# Side-chain substitutions in a minibinder against a Sphingomonadales endonuclease

The surface this binder covers is mostly a sheet of β-strands on an endonuclease from Sphingomonadales. It is rich in glycine, serine and threonine, with larger hydrophobic and charged side chains scattered among them.

Target sequence: MKTFIMIAASTCMIAVGASAADARARGGHFSVQGSGGRGLNVSRSINRQPGSVAATRSIQTNGGHGVTTTRGGSWSNGVYSGGATHTTNNGTTWGRSTSATANPNGGGSFNSTVTGPAGGHATVSGSTGQQ

The binder is a 66-residue helical protein with this starting sequence: GSDINIIALPIELATKLSEGAGSEEGKKEFLKELKKAEKAVESQSEEKRKQFKKIAKQFKKATKLM

Here is the predicted structure of the unmutated complex.
């Protein structure tokens, strides 16, 4: 019986524009500047390849306050690993880390750890099928 | 009927929770998505319903901790 690996398919749909030789590395910068030297800068980059995606976004003020988000995922051979991390310039961090497997016999498992900006964290996990 | 992947759906939910964790509005939107997922699972086998019920409890707890 062939098991459909939905985790990898969902991640691949997010990365649909990527190719191995011409990975779409997109960068961008947007800035709004006001009187008194106040301003906001946004930068981003995205790199998509077959079986993986990585992205970074940074939002920064001229006063040095900001948040940087990194996220990514990789998948192959029924194994997924990925997550997202949001970090302020002062080091406050929140996000998630997820691992998952799909077994050849039709089962699978996942484990996600989520962390909030106040430092609280929790793990959500589950499995299905027999091994 | 449509089969729900009881592994992929929670991974999508964890992504949405992480994206929303920075604000109370984001957490509220996540809880709406969790409720939709609970309703979608109602049409699945008893095994899937039981498995997702445990997962949904974990998500509700995680939302409170974040």

All structures and outcomes described here come from computer models, and none has been checked in the laboratory.

At the start, the binder's first and third helices lie against the sheet, covering target residues that include Arg96, Phe110, Val114 and Val124. Each mutant is compared with the baseline, meaning the best design so far.

## A14Y

Binder Ala14, in helix 1, just grazes target Arg96, Ser112 and Val114. With tyrosine in its place, the mutant is a poorer predicted binder. The model finds no reliable placement for it, so no new contacts can be described. A likely reason is that the ring needs more room than the gap between helix and sheet provides.

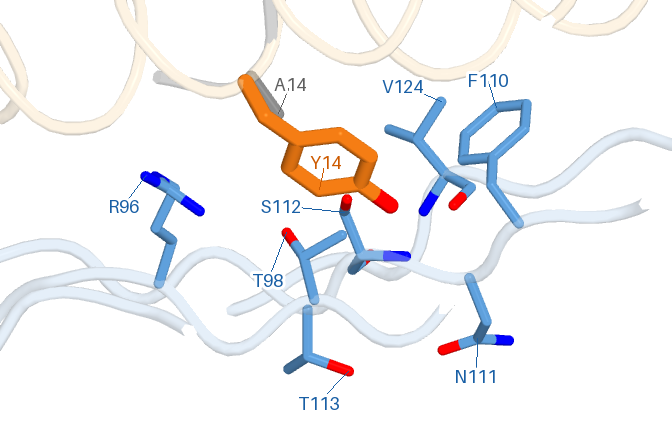
A14Y overlaid on the baseline pose, with the old side chain in gray, the new one in orange and target residues, including Arg96, Phe110 and Ser112, in blue. The close-ups each come from a single predicted structure, whose polar contacts are dashed; the discussion ignores those that don't recur across predictions.

## L17P

Further along helix 1, binder Leu17 rests against target Val114. Substituting proline gives a poorer predicted binder, whose position on the target is uncertain. Proline lacks the amide hydrogen that a helical hydrogen bond requires, so it probably distorts the helix as well as removing leucine's hydrophobic contact.

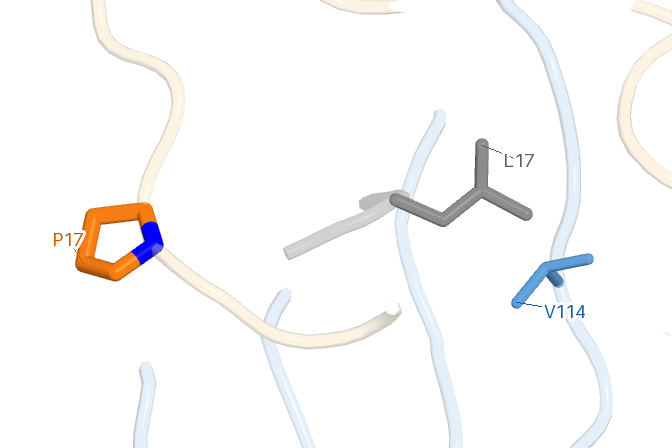
L17P overlaid on the baseline pose, beside target Val114.

## A62M

This substitution puts methionine at binder Ala62, a helix 3 residue in light contact with target Ala122 and Val124. The result is a poorer predicted binder with no well-defined bound arrangement. Light contact need not mean spare room: alanine may be what lets this helix sit close to the sheet.

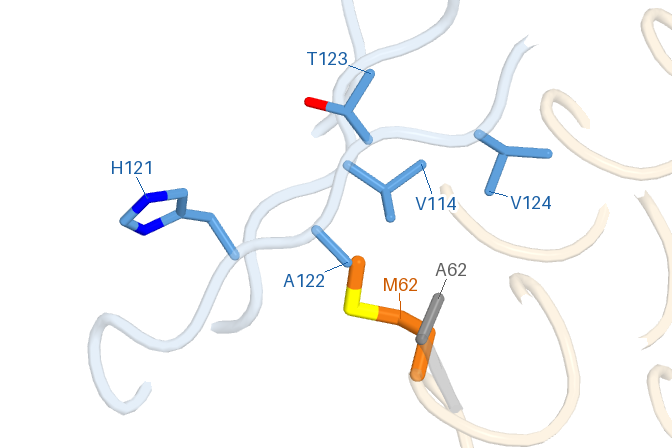
A62M overlaid on the baseline pose, near target Val114, Ala122 and Val124.

## M66L

The binder's last residue, Met66, lies just beyond helix 3 and touches target Val114 and Gly116. Leucine here makes a better predicted binder, and M66L enters the baseline.

Leu66 keeps the contact with Val114 and exchanges Gly116 for target Gly120 and His121, while binder Ile55 gains a contact with target Gly126. Leucine is branched and less flexible than methionine, so it may settle into this patch with less loss of freedom.

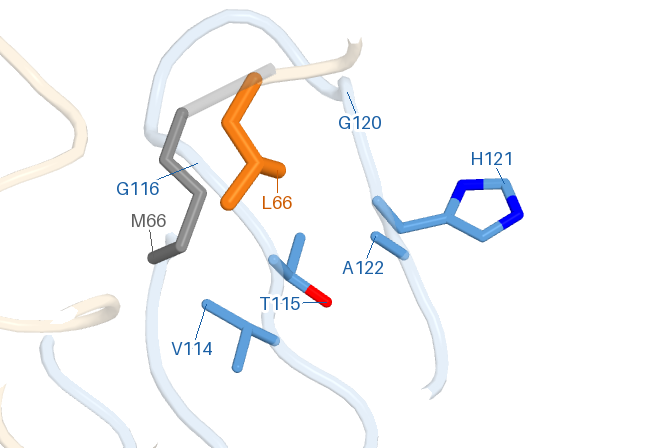
M66L among target Val114, Gly116, Gly120 and His121.

## I55Y

Binder Ile55, in helix 3, now sits against target Phe110 and Gly126. Changing it to tyrosine yields a poorer predicted binder. Tyr55 touches the same two residues, so the contacts alone do not explain the loss. Its flat ring and polar hydroxyl may fit less well than a compact aliphatic group.

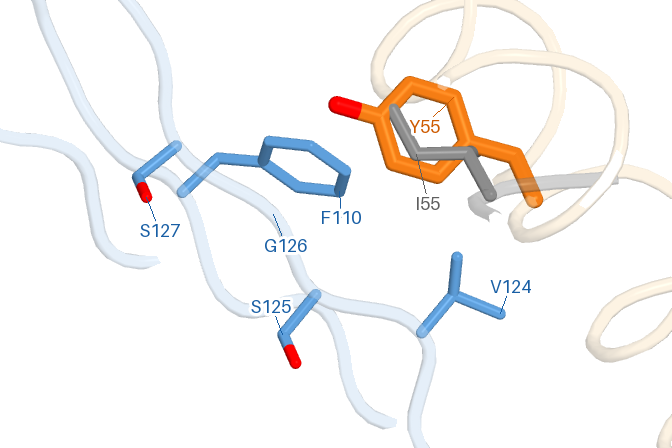
I55Y with target Phe110, Val124 and Gly126.

## I11L

In helix 1, binder Ile11 contacts target Thr98 and Phe110. Its isomer leucine leaves predicted binding about the same, and the baseline keeps isoleucine. Leu11 retains Phe110 but loses Thr98, which suggests that the threonine contact contributes little.

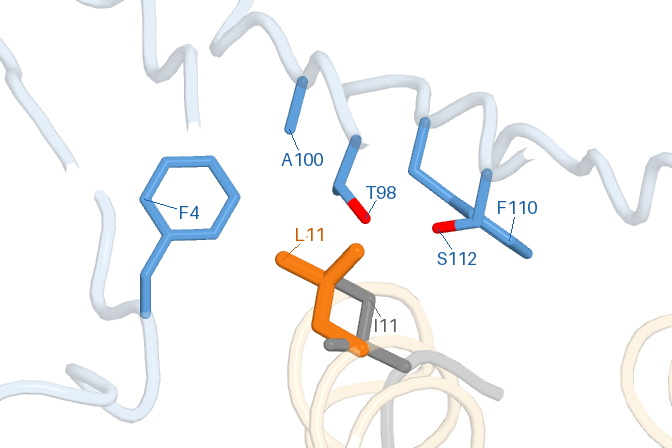
I11L near target Thr98, Ala100 and Phe110.

## F59Y

Tyrosine adds a hydroxyl to binder Phe59, which leans on target Val124 from helix 3. This mutant is a poorer predicted binder. The ring still meets Val124, but binder Ile55 loses its contact with target Gly126. A small shift of helix 3 could be responsible, though the evidence is thin.

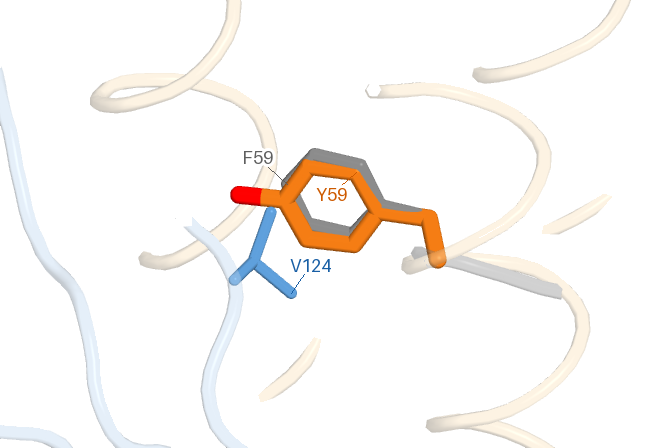
F59Y beside target Val124, with the baseline binder overlaid on the mutant's pose.

## Q58M

Binder Gln58, in helix 3, lies against target Val124 and hydrogen-bonds to the backbone of target Ser125. Replacing it with methionine produces a poorer predicted binder that cannot be placed with confidence. Methionine is similar in length but cannot replace the amide's hydrogen bonding, which may help align the helix with the strand.

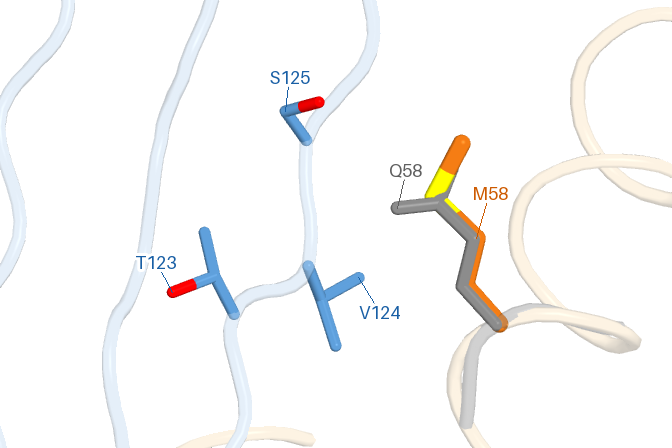
Q58M overlaid on the baseline pose, along target Thr123, Val124 and Ser125.

## P10G

Binder Pro10 sits within helix 1 and touches target Phe110. The glycine mutant is a better predicted binder, so P10G joins M66L in the baseline.

Gly10 hardly reaches Phe110, so added contact does not account for the gain. The likelier cause is the backbone: although glycine is itself a weak helix former, it restores the amide hydrogen and removes the constraint of the proline ring.

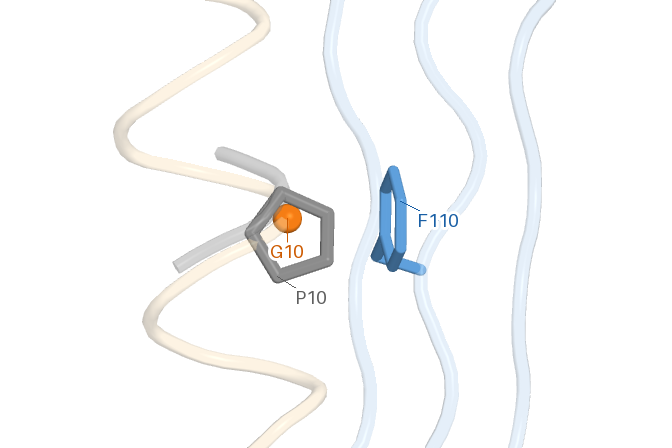
P10G next to target Phe110.

## T15F

From helix 1, binder Thr15 both touches target Arg96 and hydrogen-bonds to it. Phenylalanine at this position makes a poorer predicted binder. Phe15 still lies against the arginine, but the hydrogen bond is gone, suggesting that nonpolar bulk cannot stand in for a polar partner beside this charged group.

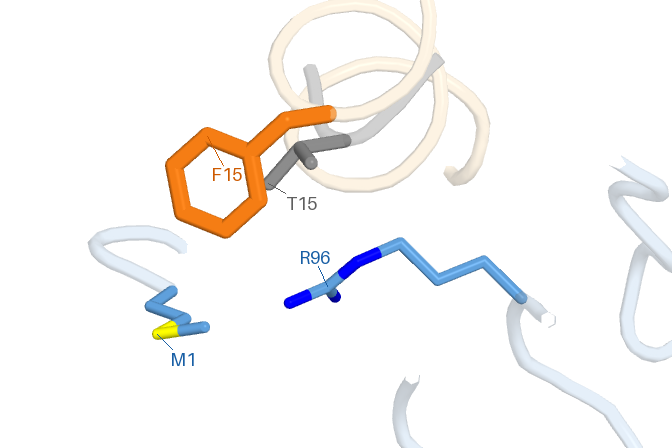
T15F with target Met1 and Arg96.

## Q58R

Arginine now replaces binder Gln58, the residue that meets target Val124 and the Ser125 backbone. The mutant is a far poorer predicted binder. Arg58 keeps a hydrogen bond to that backbone but loses the packing against Val124. Taken with Q58M, this suggests that the site needs both hydrogen bonding and a close fit, and the added charge may also be unwelcome.

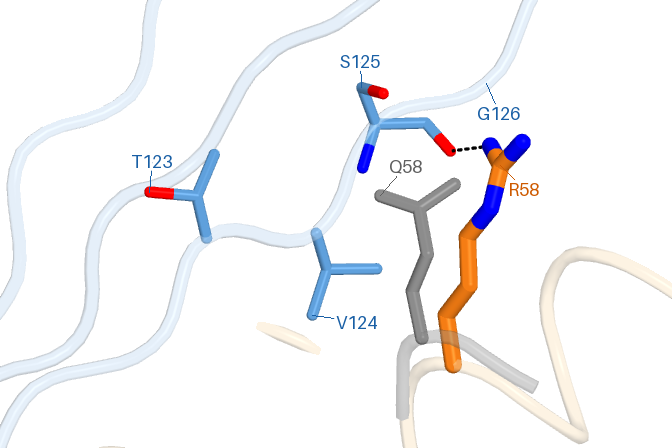
Q58R along target Thr123, Val124, Ser125 and Gly126.

## A14G

Glycine removes the methyl group of binder Ala14, which lightly touches target Arg96, Ser112 and Val114. Predicted binding is essentially unchanged, and alanine stays. Gly14 still brushes Arg96 and Val114 but no longer Ser112. Set beside the tyrosine result, this implies that smallness matters more here than any particular contact.

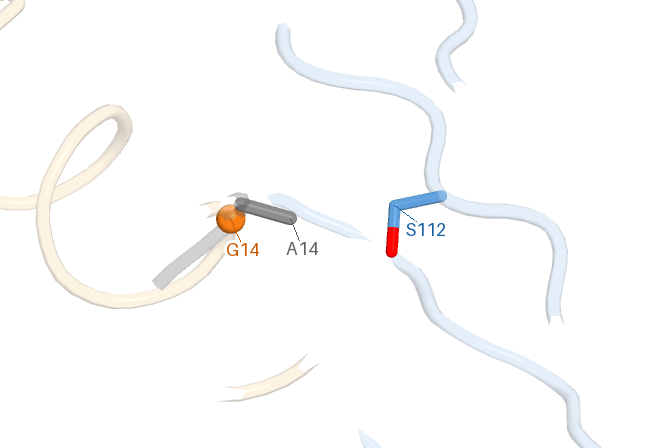
A14G opposite target Ser112.

## T15D

Aspartate introduces a negative charge at binder Thr15, the hydrogen-bond partner of target Arg96. The outcome is a far better predicted binder, and T15D is carried forward with P10G and M66L.

Asp15 stays against Arg96 and forms salt bridges with both it and target Arg71. Nearby, binder Ser18 gains a hydrogen bond to target His86 and a contact with target Gly95, while binder Glu19 gains a salt bridge to target Arg57. The carboxylate probably complements this cluster of arginines and draws the neighboring turn of helix into place.

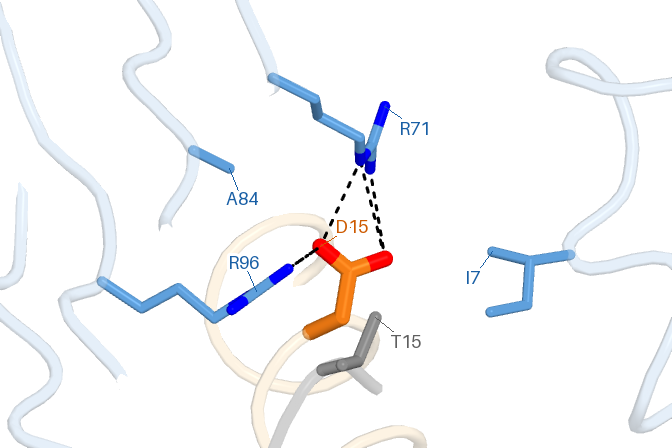
T15D with target Arg71, Ala84 and Arg96.

## I7L

Binder Ile7, early in helix 1, spans two target strands, touching Gly108, Ser109 and Phe110 on one and Ser127 and Thr128 on the other. With leucine, the mutant is neither a better nor a poorer predicted binder, so the baseline stands. Leu7 keeps these contacts and adds target Gly126. Either isomer seems able to cover this patch.

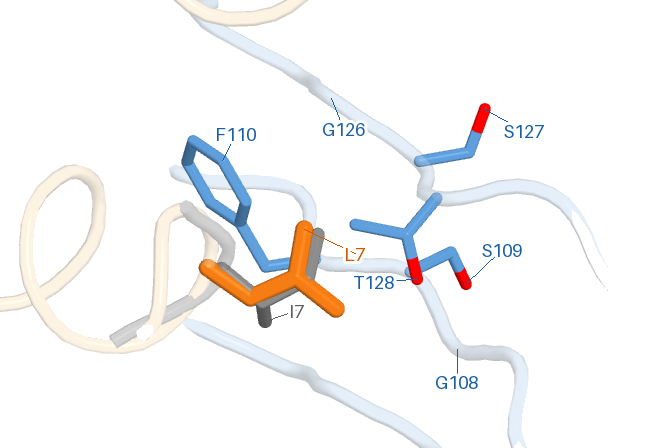
Binder substitution I7L against target Gly108 to Phe110 and Gly126 to Thr128.

## F59Y alongside P10G and T15D

Binder Phe59 still rests on target Val124, and tyrosine is now tried in the updated baseline. This time the mutant is a comparable predicted binder, and phenylalanine is retained. Tyr59 touches Val124, and binder Ile55 does not lose its contact with target Gly126. The hydroxyl's cost appears to depend on the rest of the interface, but it helps in neither setting.

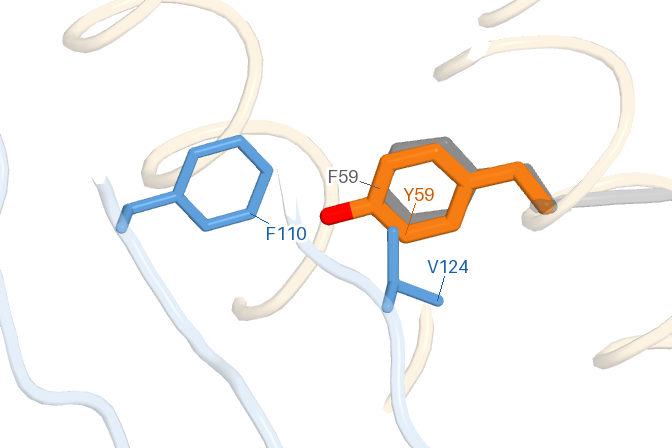
F59Y with target Phe110 and Val124.

## G10E

Glutamate replaces binder Gly10, which only skims target Phe110. Predicted binding holds roughly level, and glycine remains.

Glu10 packs against Phe110 and binder Ile11 gains target Tyr80. However, binder Ile7 loses target Ser127 and Thr128, and binder Ile55 loses target Gly126. These changes may offset one another. That such different residues perform alike supports the idea that the earlier gain here comes from removing proline.

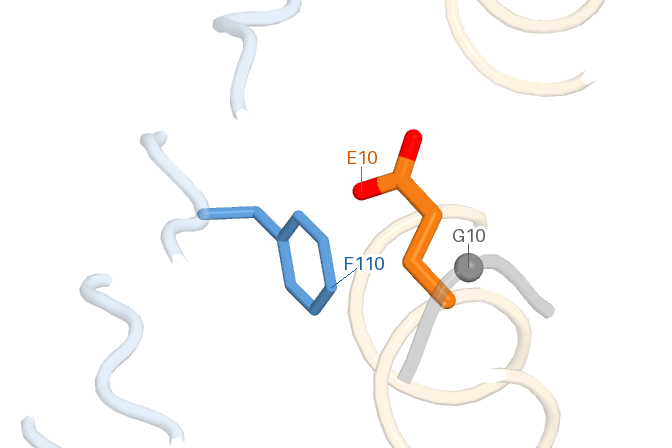
G10E next to target Phe110.

## A14R

This mutant places arginine at binder Ala14, within grazing distance of target Arg96, Ser112 and Val114. It is a far poorer predicted binder, and no dependable model of the complex emerges. Like tyrosine, arginine is probably too large for the gap, and it would also bring a positive charge close to Arg96.

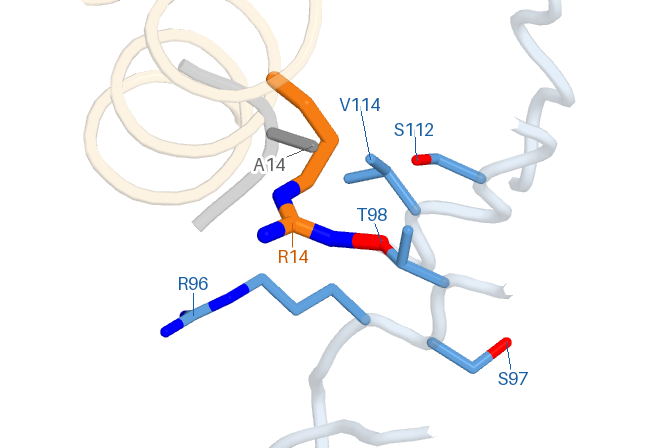
A14R overlaid on the baseline pose, near target Arg96, Thr98, Ser112 and Val114.

## E33L

Binder Glu33, in helix 2, touches Phe4 in a helix of the target. Swapping it for leucine makes no appreciable difference to predicted binding, and the substitution is not kept. Leu33 has no consistent contact with the target, while binder Leu66 gains one with target Gly116. Position 33 therefore seems peripheral.

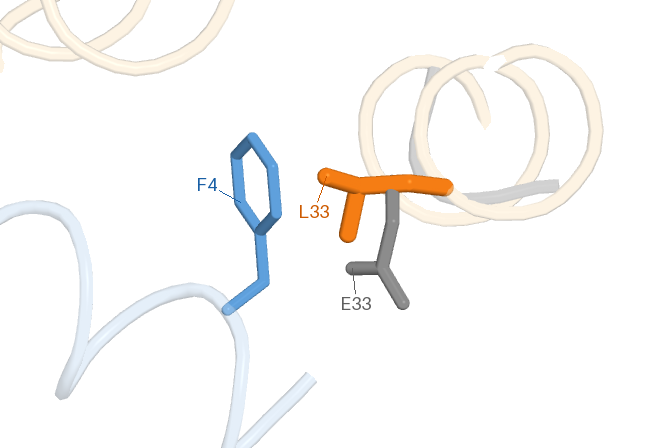
E33L with target Phe4.

## The final design

The best design combines P10G, T15D and M66L. It is a far better predicted binder than the starting sequence, and its interface is modelled with confidence.

Final sequence: GSDINIIALGIELADKLSEGAGSEEGKKEFLKELKKAEKAVESQSEEKRKQFKKIAKQFKKATKLL

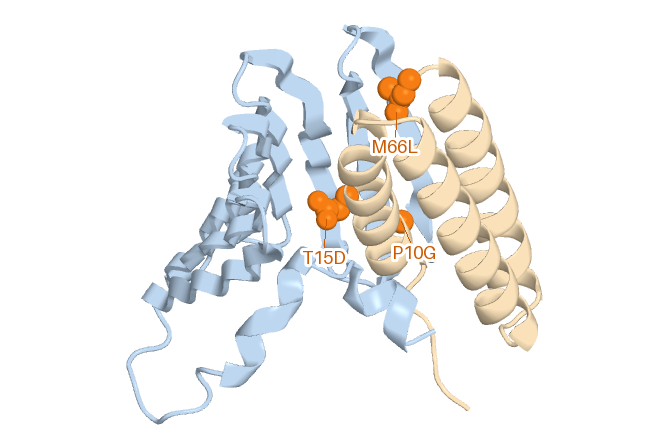
The final complex, with the target in pale blue, the binder in pale orange and the substituted positions P10G, T15D and M66L as orange spheres.

## What this target wants from a binder

The predictions favor hydrophobic side chains laid across the sheet. Binder Ile7, Ile11 and Ile55 gather around target Phe110, binder Leu17 and Leu66 cover target Val114, and binder Phe59 meets target Val124. Leucine serves about as well as isoleucine at positions 7 and 11, and better than methionine at 66.

They also favor well-matched polar groups. The largest predicted gain comes from aspartate at binder position 15, which pairs with target Arg71 and Arg96, accompanied by polar contacts from binder Ser18 and Glu19. At position 58, glutamine does best among the residues tried, combining packing on target Val124 with a hydrogen bond to the Ser125 backbone.

The models prefer small residues where the binder's helices seem to approach the sheet closely: alanine or glycine at 14, and alanine over methionine at 62. They disfavor proline at 10 and 17, phenylalanine at 15, tyrosine at 14 and 55, and especially arginine at 14 or 58. Tyrosine at 59 is at best neutral.